Substitutions in a minibinder against DNA polymerase III subunit chi

The target is the chi subunit of DNA polymerase III, the enzyme that replicates bacterial chromosomes. This version comes from Calditrichota, and the sequence may cover just one domain.

Target sequence: MSMTPALFLELRVAAKAKQTCDIVEALYEAGQKVALYTADTGTANKLNLLLWSWKQETFIPHVVYEHGLALFDPVILFGGTAPPPLPERVLLMYDPLPLDRLEGYARVIDFAEVYHEQKRQEGRQRYKAMRDSGRFDLQFMTLGAFLARENARR

Starting binder, 89 residues: SEEAENTMNEEDKEDAKETIKEIKKILKELIELVNKSPNPKAYKFPIEKFKKVLESLEESLEKGEKKRFKKSVKGFRKGKEHLLMKLAQ

Here is the predicted structure of the unmutated complex.
Amino acid sequence: MSMTPALFLELRVAAKAKQTCDIVEALYEAGQKVALYTADTGTANKLNLLLWSWKQETFIPHVVYEHGLALFDPVILFGGTAPPPLPERVLLMYDPLPLDRLEGYARVIDFAEVYHEQKRQEGRQRYKAMRDSGRFDLQFMTLGAFLARENARR
Amino acid sequence: SEEAENTMNEEDKEDAKETIKEIKKILKELIELVNKSPNPKAYKFPIEKFKKVLESLEESLEKGEKKRFKKSVKGFRKGKEHLLMKLAQ
């Protein structure tokens, strides 16, 4: 079986909402479709508004998922409920999902939030679980390196 | 030089004025299409965003910012294509 590509992005400062918008922009500009997961609907609604106000000159089509919505937009926000398998989409995990929910996507992206000790340890545990499972082709890089790489490709 | 490449000359400014006229007409037409659609309120944020991109076009012309102007045109046109496809659903 082919392994799911997985990427851990190191976050060195507590600016996750803005950093997520940078990541979504980079993915969208690279022509990739995104399923963005948040643990609750409130966070999804805040990210939705932030993406609409994100950089005056850019237009990132996106929608908050509701049951029955056609999966047309290149960026779809799933608040409070894990997205179904979407093999053409990158799963961007604003909040973590259990390991058994991470297959069936083009790629999964998680975070190593090293600015907060408990979050750092939790991220290390998720990284280790993915690695030990043998089901993921796992990479780790800083957010800055990721954004620089994606901008150079455009 | 890089500053020269980022600064509009007089021909660039005249071309930008014509582009803005076209974009204003397109935006008016998009708003009319949205208002005729089954659910106009579903497009509130996209329409507000188009207006912000238009503001960016006008500001970049006023300041002679060539790269910002080009990026705003690209953003508007990509957004327009997406909206039209979504309305055609």

The site on the target includes the helical residues Tyr28, Glu29, Leu49 and Trp52 to Trp54, a loop running from Lys55 through Phe59 to Pro61, and another loop bearing Phe72 to Pro74. The binder faces it with its third and fourth helices. All structures and effects described here are computed predictions, and none has been measured. Each design is made from, and compared with, the working design, meaning the best one so far.

The first design changes Lys78 to Asn in the binder's fourth helix. Applied to this binder, the substitution is predicted to be beneficial for binding. The lysine forms a salt bridge with target Glu29, whereas the shorter, neutral asparagine only grazes Tyr28. That salt bridge appears dispensable, though the contacts do not explain the gain. Asn78 enters the working design.

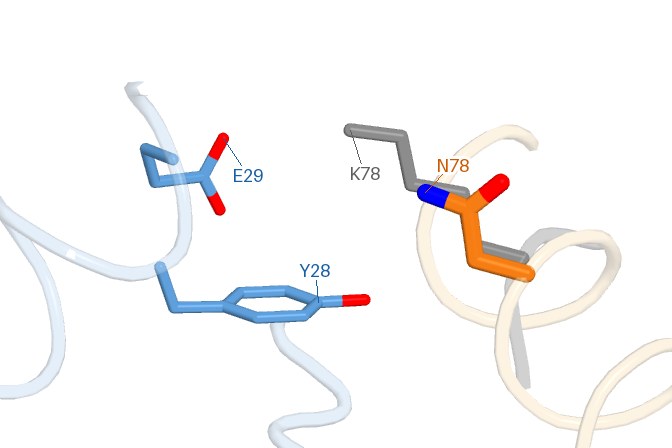
Lys78 to Asn beside target Tyr28 and Glu29, with the old side chain in gray, the new one in orange and target residues in blue. The close-ups each come from a single predicted structure, whose polar contacts are dashed; only those that persist from model to model count as bonds in the text.

Once Lys52 to His is introduced in the binder's third helix, the modelled interaction persists essentially unaltered. The lysine has only marginal contact with target Gln56, while the histidine makes a backbone hydrogen bond to it. Such a bond needs no particular side chain, which may be why little changes. Lys52 stays.

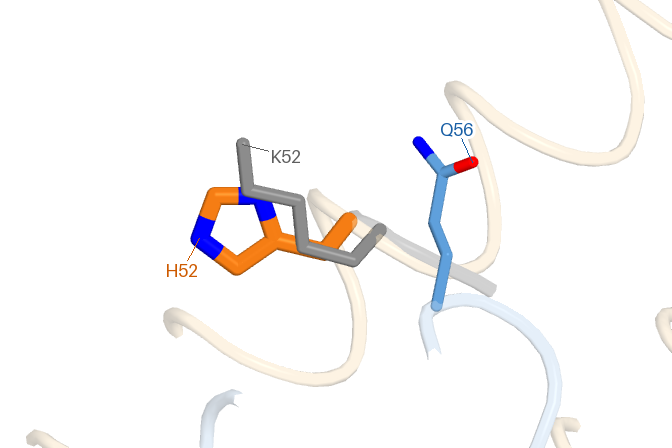
Lys52 to His with target Gln56.

The next design pairs Gly79 to Met with His82 to Tyr in the fourth helix. Its affinity is estimated to be far lower than that of the working design. Met79 packs against target Phe59, which glycine hardly reaches. Tyr82 keeps the histidine's contact with Pro61 and hydrogen bond to Asp73, but trades Phe72 for Phe59. Binder Phe50 loses its hold on Phe59, while binder Lys74 gains a salt bridge to Glu29. The added bulk may displace existing packing, and the pair is dropped.

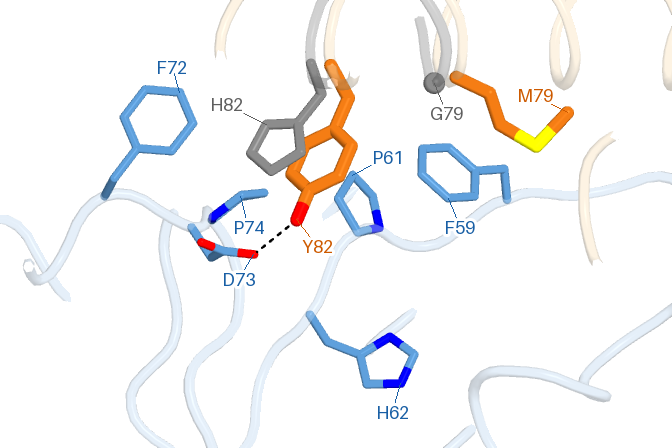
Gly79 to Met and His82 to Tyr among target Phe59, Pro61, Phe72 and Asp73.

For the variant with Phe45 to Met in the third helix and Lys80 to Glu in the fourth, the predicted strength of binding grows. Phe45 lies against target Leu49 and Trp52, and methionine retains only Trp52. Neither residue at binder position 80 has a lasting target contact. A flexible methionine may fit the tryptophan better, or the charge reversal may suit the lysine-rich fourth helix, but the effects cannot be separated. Both are carried forward.

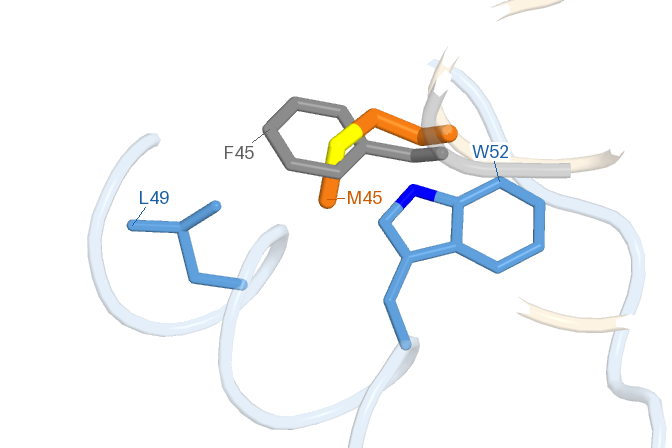
Phe45 to Met with target Leu49 and Trp52.

The computed effect of Ser56 to Phe, in the third helix, together with Lys74 to Glu, in the fourth, is strongly negative. Phenylalanine extends the serine's packing on target Gln56 to Glu57, but binder Lys52 and Arg68 lose the hydrogen bonds they make to Gln56 in the working design. The salt bridge from Lys74 to target Glu29 also disappears. The ring may crowd a polar loop, and the new glutamate may be repelled by Glu29. Neither is kept.

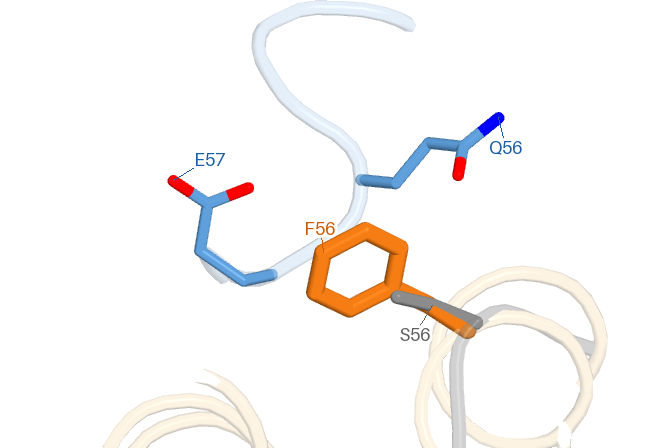
Ser56 to Phe with target Gln56 and Glu57.

Applied together in the third helix, Met45 to Trp and Lys49 to Ala are predicted to be highly detrimental. Trp45 reaches target Leu49 as well as Trp52. Ala49 still touches Trp52 and Phe59, but cannot make the lysine's hydrogen bonds to the backbone of target Trp52, Lys55 and Thr58. Binder Lys52 leaves Gln56 to touch Ser53 and bond to the backbone of Trp52 and Trp54. Losing the Lys49 bonds is a plausible cause, although the bulky tryptophan may contribute. The pair is discarded.

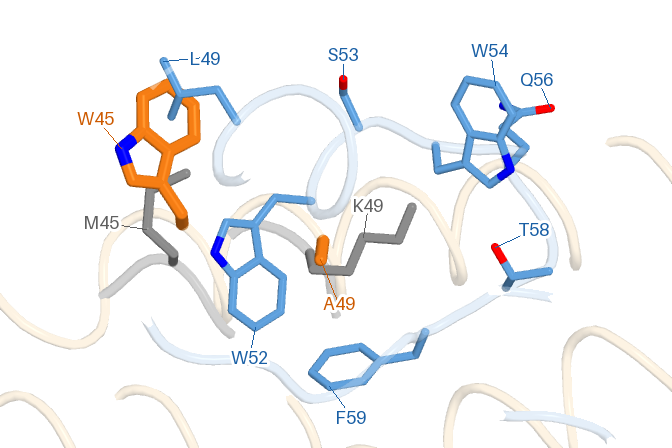
Met45 to Trp and Lys49 to Ala near target Leu49, Trp52, Thr58 and Phe59.

Once Lys41 to Glu is introduced in the third helix, the interaction is expected to remain much as it is. Neither side chain has a stable contact with the target, so the charge here probably matters little. The working design keeps Lys41.

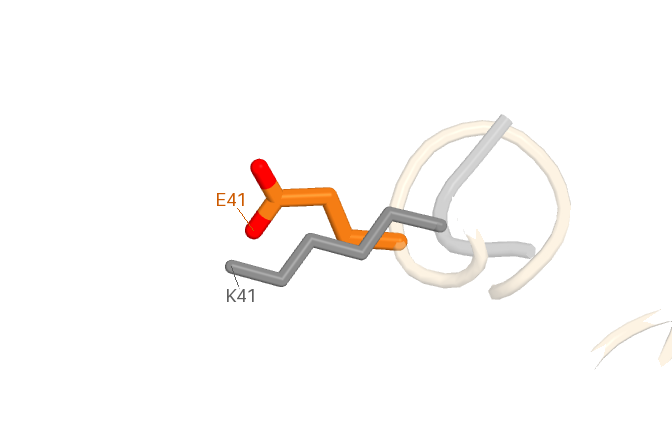
Lys41 to Glu, with no target residue near enough to be drawn.

With Lys49 to Glu and Glu55 to Pro, both in the third helix, the estimated affinity falls far below that of the working design. No reliable bound arrangement emerges, so new contacts cannot be described. Binder Glu55 only brushes target Gln56 to begin with, but proline can disrupt a helix. Glutamate, for its part, cannot donate the hydrogen bonds that Lys49 offers to the target's backbone carbonyls. Either could be responsible, and both are set aside.

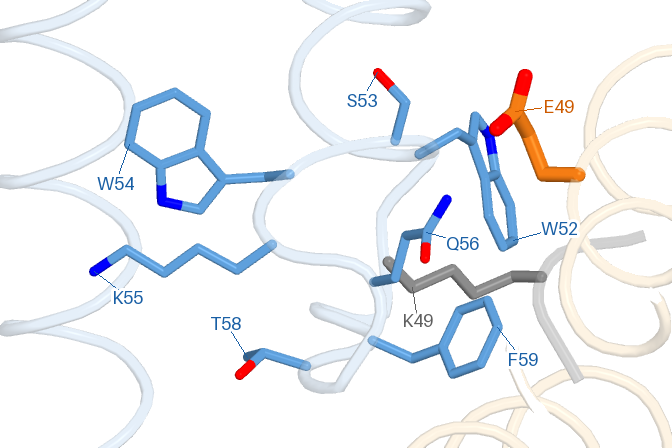
Lys49 to Glu with target Trp52, Lys55, Thr58 and Phe59.

For the variant combining Met45 to His with Lys49 to Glu, the predicted strength of binding shrinks sharply. Again the binder cannot be placed with confidence. This happens without the proline, which strengthens the suspicion that an acid at position 49 is poorly tolerated. Histidine also replaces a hydrophobic partner of target Trp52 with a more polar one, so it may share the blame. The working design is unchanged.

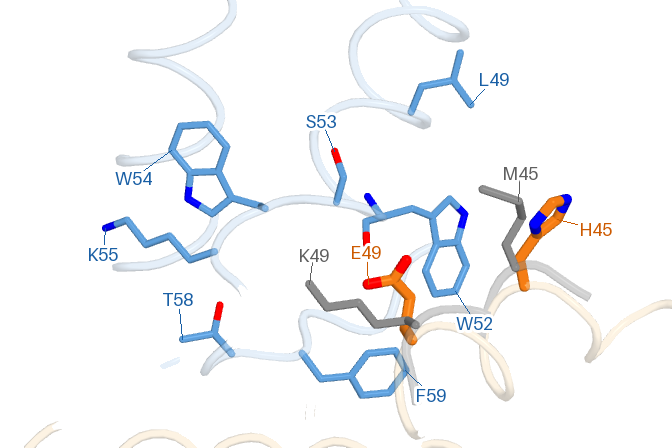
Met45 to His and Lys49 to Glu near target Leu49, Trp52, Lys55 and Thr58.

The modelled effect of Lys86 to Arg with Gln89 to Lys, at the end of the fourth helix and in the tail beyond it, is negative. Arg86 preserves the packing on target Phe72 and the salt bridge to Asp73, and adds a hydrogen bond to the backbone of Ala70. Lys89 rests on Phe72 as the glutamine does. Binder Met45 also gains target Leu49, and binder His82 gains Pro74. These additional contacts leave the decline unexplained, and the substitutions are not retained.

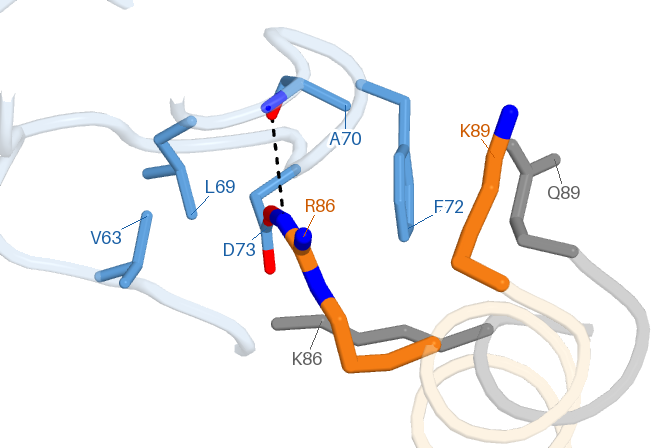
Lys86 to Arg and Gln89 to Lys with target Ala70, Phe72 and Asp73.

Applied to the binder's third helix, Phe50 to Leu is predicted to favor binding. Both side chains pack against target Phe59, but with leucine in place, binder Pro46 reaches that ring too. The smaller hydrophobic residue may let the helix settle more closely around it. Leu50 joins the working design.

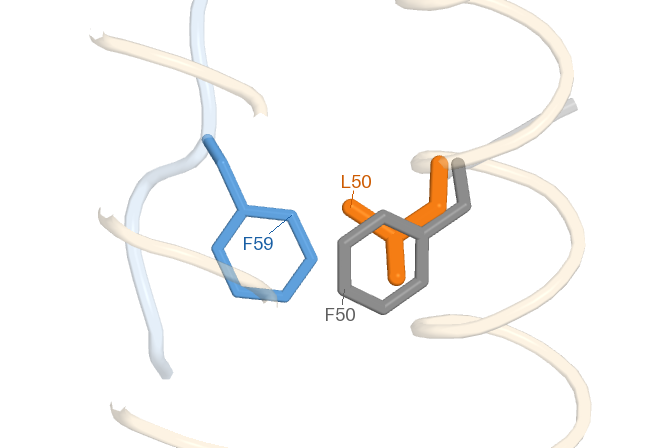
Phe50 to Leu with target Phe59.

Once Lys49 to His and Lys86 to Met are introduced, the computed interaction weakens greatly. His49 keeps the packing on target Trp52 and Phe59 and the bonds to the backbone of Trp52 and Thr58. It also touches Gln56, but loses the bond to Lys55. Met86 gives up the salt bridge to Asp73 and scarcely meets Phe72, while binder His82 picks up Phe59. Both sites lose a long, positively charged side chain, and either loss could account for the result. Both lysines stay.

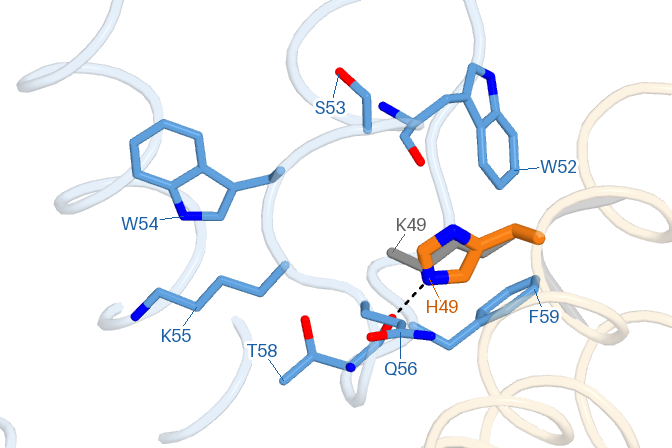
Lys49 to His with target Trp52, Lys55, Gln56, Thr58 and Phe59.

The Pro46 to Leu variant's affinity is estimated to be much lower than that of the working design. In the binder's third helix, either residue packs on target Trp52 and Phe59, so the contacts offer no explanation. Proline's compact ring may fit these aromatics better, or its rigidity may set the local shape of the helix. Pro46 is retained.

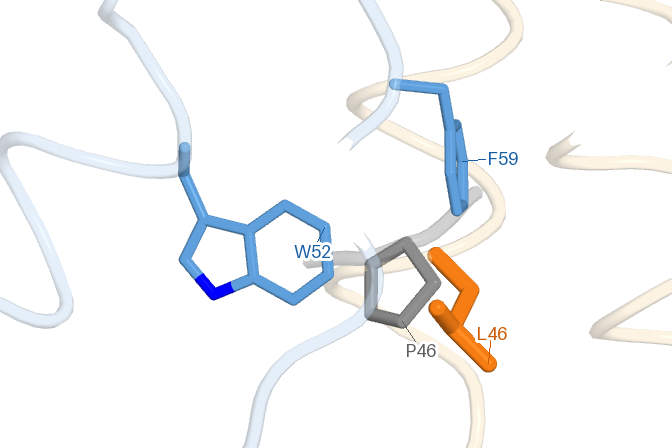
Pro46 to Leu with target Trp52 and Phe59.

For the Glu55 to Leu variant, the predicted strength of binding holds about steady. Both residues merely skim target Gln56 from the third helix, so leucine seems to find no useful surface to bury. Glu55 remains.

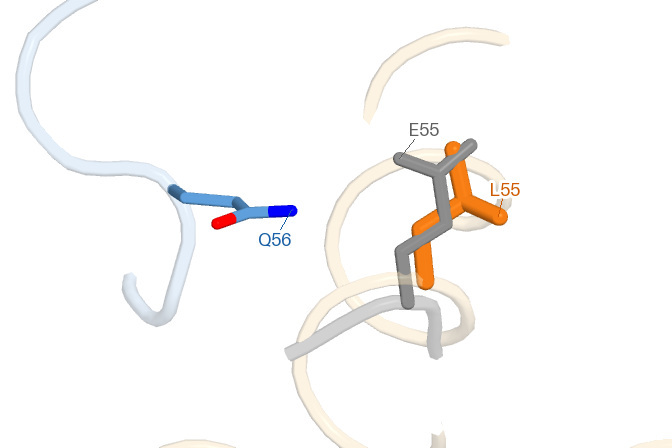
Glu55 to Leu with target Gln56.

The expected effect of Val53 to Ser, in the third helix, with Arg68 to Tyr, in the fourth, is negative. Valine lightly touches target Gln56, Glu57 and Thr58, and serine only Gln56. Tyrosine replaces the arginine's hydrogen bond to Gln56 with packing and a hydrogen bond on Glu57. Removing a positive charge near that glutamate may be costly, as may putting serine, a poor helix former, in place of a hydrophobic residue. Neither is adopted.

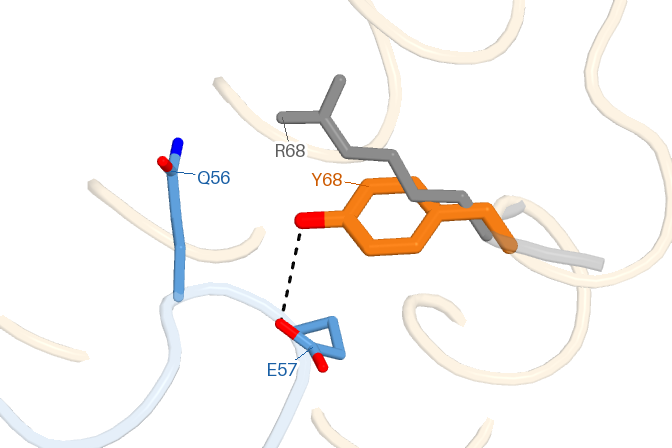
Arg68 to Tyr with target Gln56 and Glu57.

Applied to the fourth helix, Lys71 to Arg is predicted to be roughly neutral for binding. The lysine packs against target Glu57, whereas arginine forms a salt bridge with it, and binder Val53 now packs there too. A salt bridge exposed to water often yields little net benefit, which may apply here. Lys71 stays.

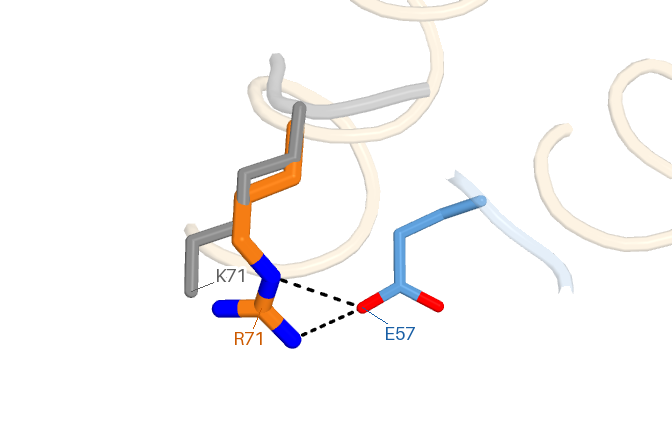
Lys71 to Arg with target Glu57.

Once Gly79 to Met and His82 to Tyr are introduced again, now alongside Met45, Leu50 and Glu80, the modelled interaction weakens severely. Met79 reaches target Trp52 and Phe59. Tyr82 keeps the histidine's partners, Pro61, Phe72 and Asp73, and adds Phe59, while binder Lys71 gains Thr58. However, binder Pro46 and Leu50 both lose Phe59, and Lys49 loses its bond to the Trp52 backbone. As before, the larger residues seem to push the third helix off Phe59, and the pair is rejected.

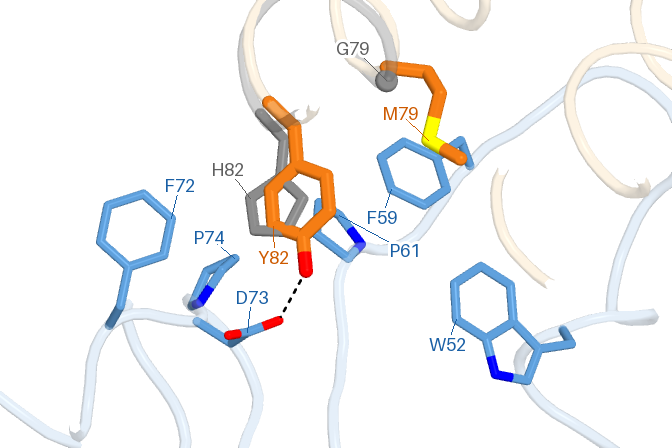
Gly79 to Met and His82 to Tyr among target Trp52, Phe59, Pro61, Phe72 and Asp73.

The Ser72 to Gly variant's affinity is estimated to be close to that of the working design. Either residue sits in the fourth helix with only faint contact to target Glu57, suggesting that the serine hydroxyl contributes little. Ser72 is left in place.

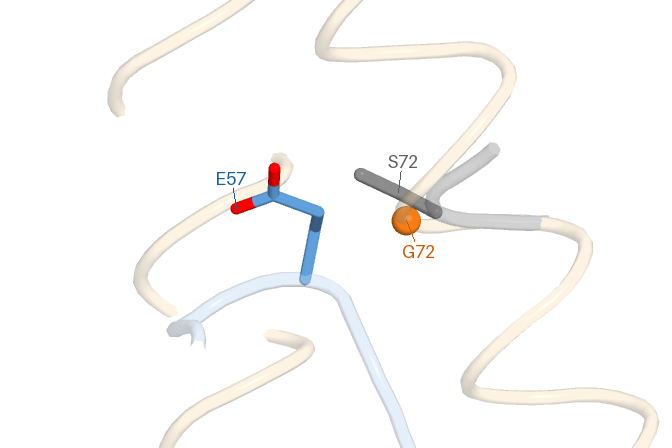
Ser72 to Gly with target Glu57.

The best design overall carries Phe45 to Met, Phe50 to Leu, Lys78 to Asn and Lys80 to Glu. It is predicted to bind far better than the starting binder, and its interface is modelled with confidence.

Final binder: SEEAENTMNEEDKEDAKETIKEIKKILKELIELVNKSPNPKAYKMPIEKLKKVLESLEESLEKGEKKRFKKSVKGFRNGEEHLLMKLAQ

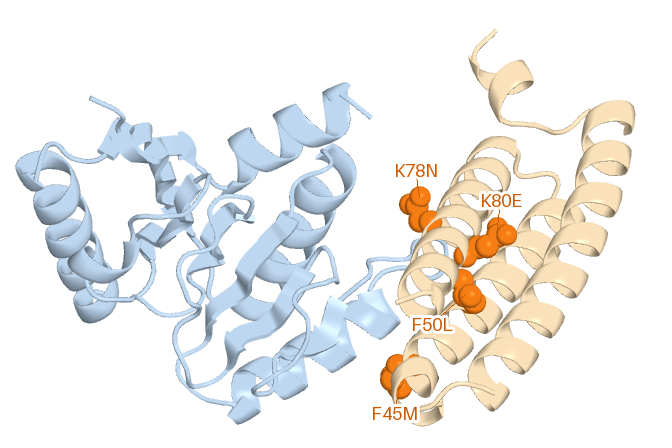
The final complex, with the target in pale blue, the binder in pale orange and side chains that differ from the start as orange spheres.

The predictions favor a binder that covers target Trp52 and Phe59 with hydrophobic side chains of modest size: Met45, Pro46 and Leu50. Single substitutions support proline over leucine at 46 and leucine over phenylalanine at 50, while Met45 is supported only together with Glu80. Binder Lys49 appears central, laying its chain against both aromatics and donating hydrogen bonds to the target backbone. Every design that replaces it fares far worse, although each also carries a second substitution.

Around this core, the favored design meets target Gln56 and Glu57 with a small Ser56 and the long, basic Arg68 and Lys71. It pairs binder Lys74 with target Glu29 and prefers neutral asparagine to lysine at 78. At the other loop, binder His82, Met85, Lys86 and Gln89 cover Phe72, with His82 and Lys86 also engaging Asp73. Binder positions 41, 52, 55, 71 and 72 tolerate the single substitutions tried, without benefit.

The predictions argue against replacing Lys49, against leucine at 46, and against enlarging 79 and 82 together. They also disfavor Phe56 with Glu74, Ser53 with Tyr68, and Arg86 with Lys89. Added contacts alone are a poor guide on this target, especially when they displace the packing around Phe59.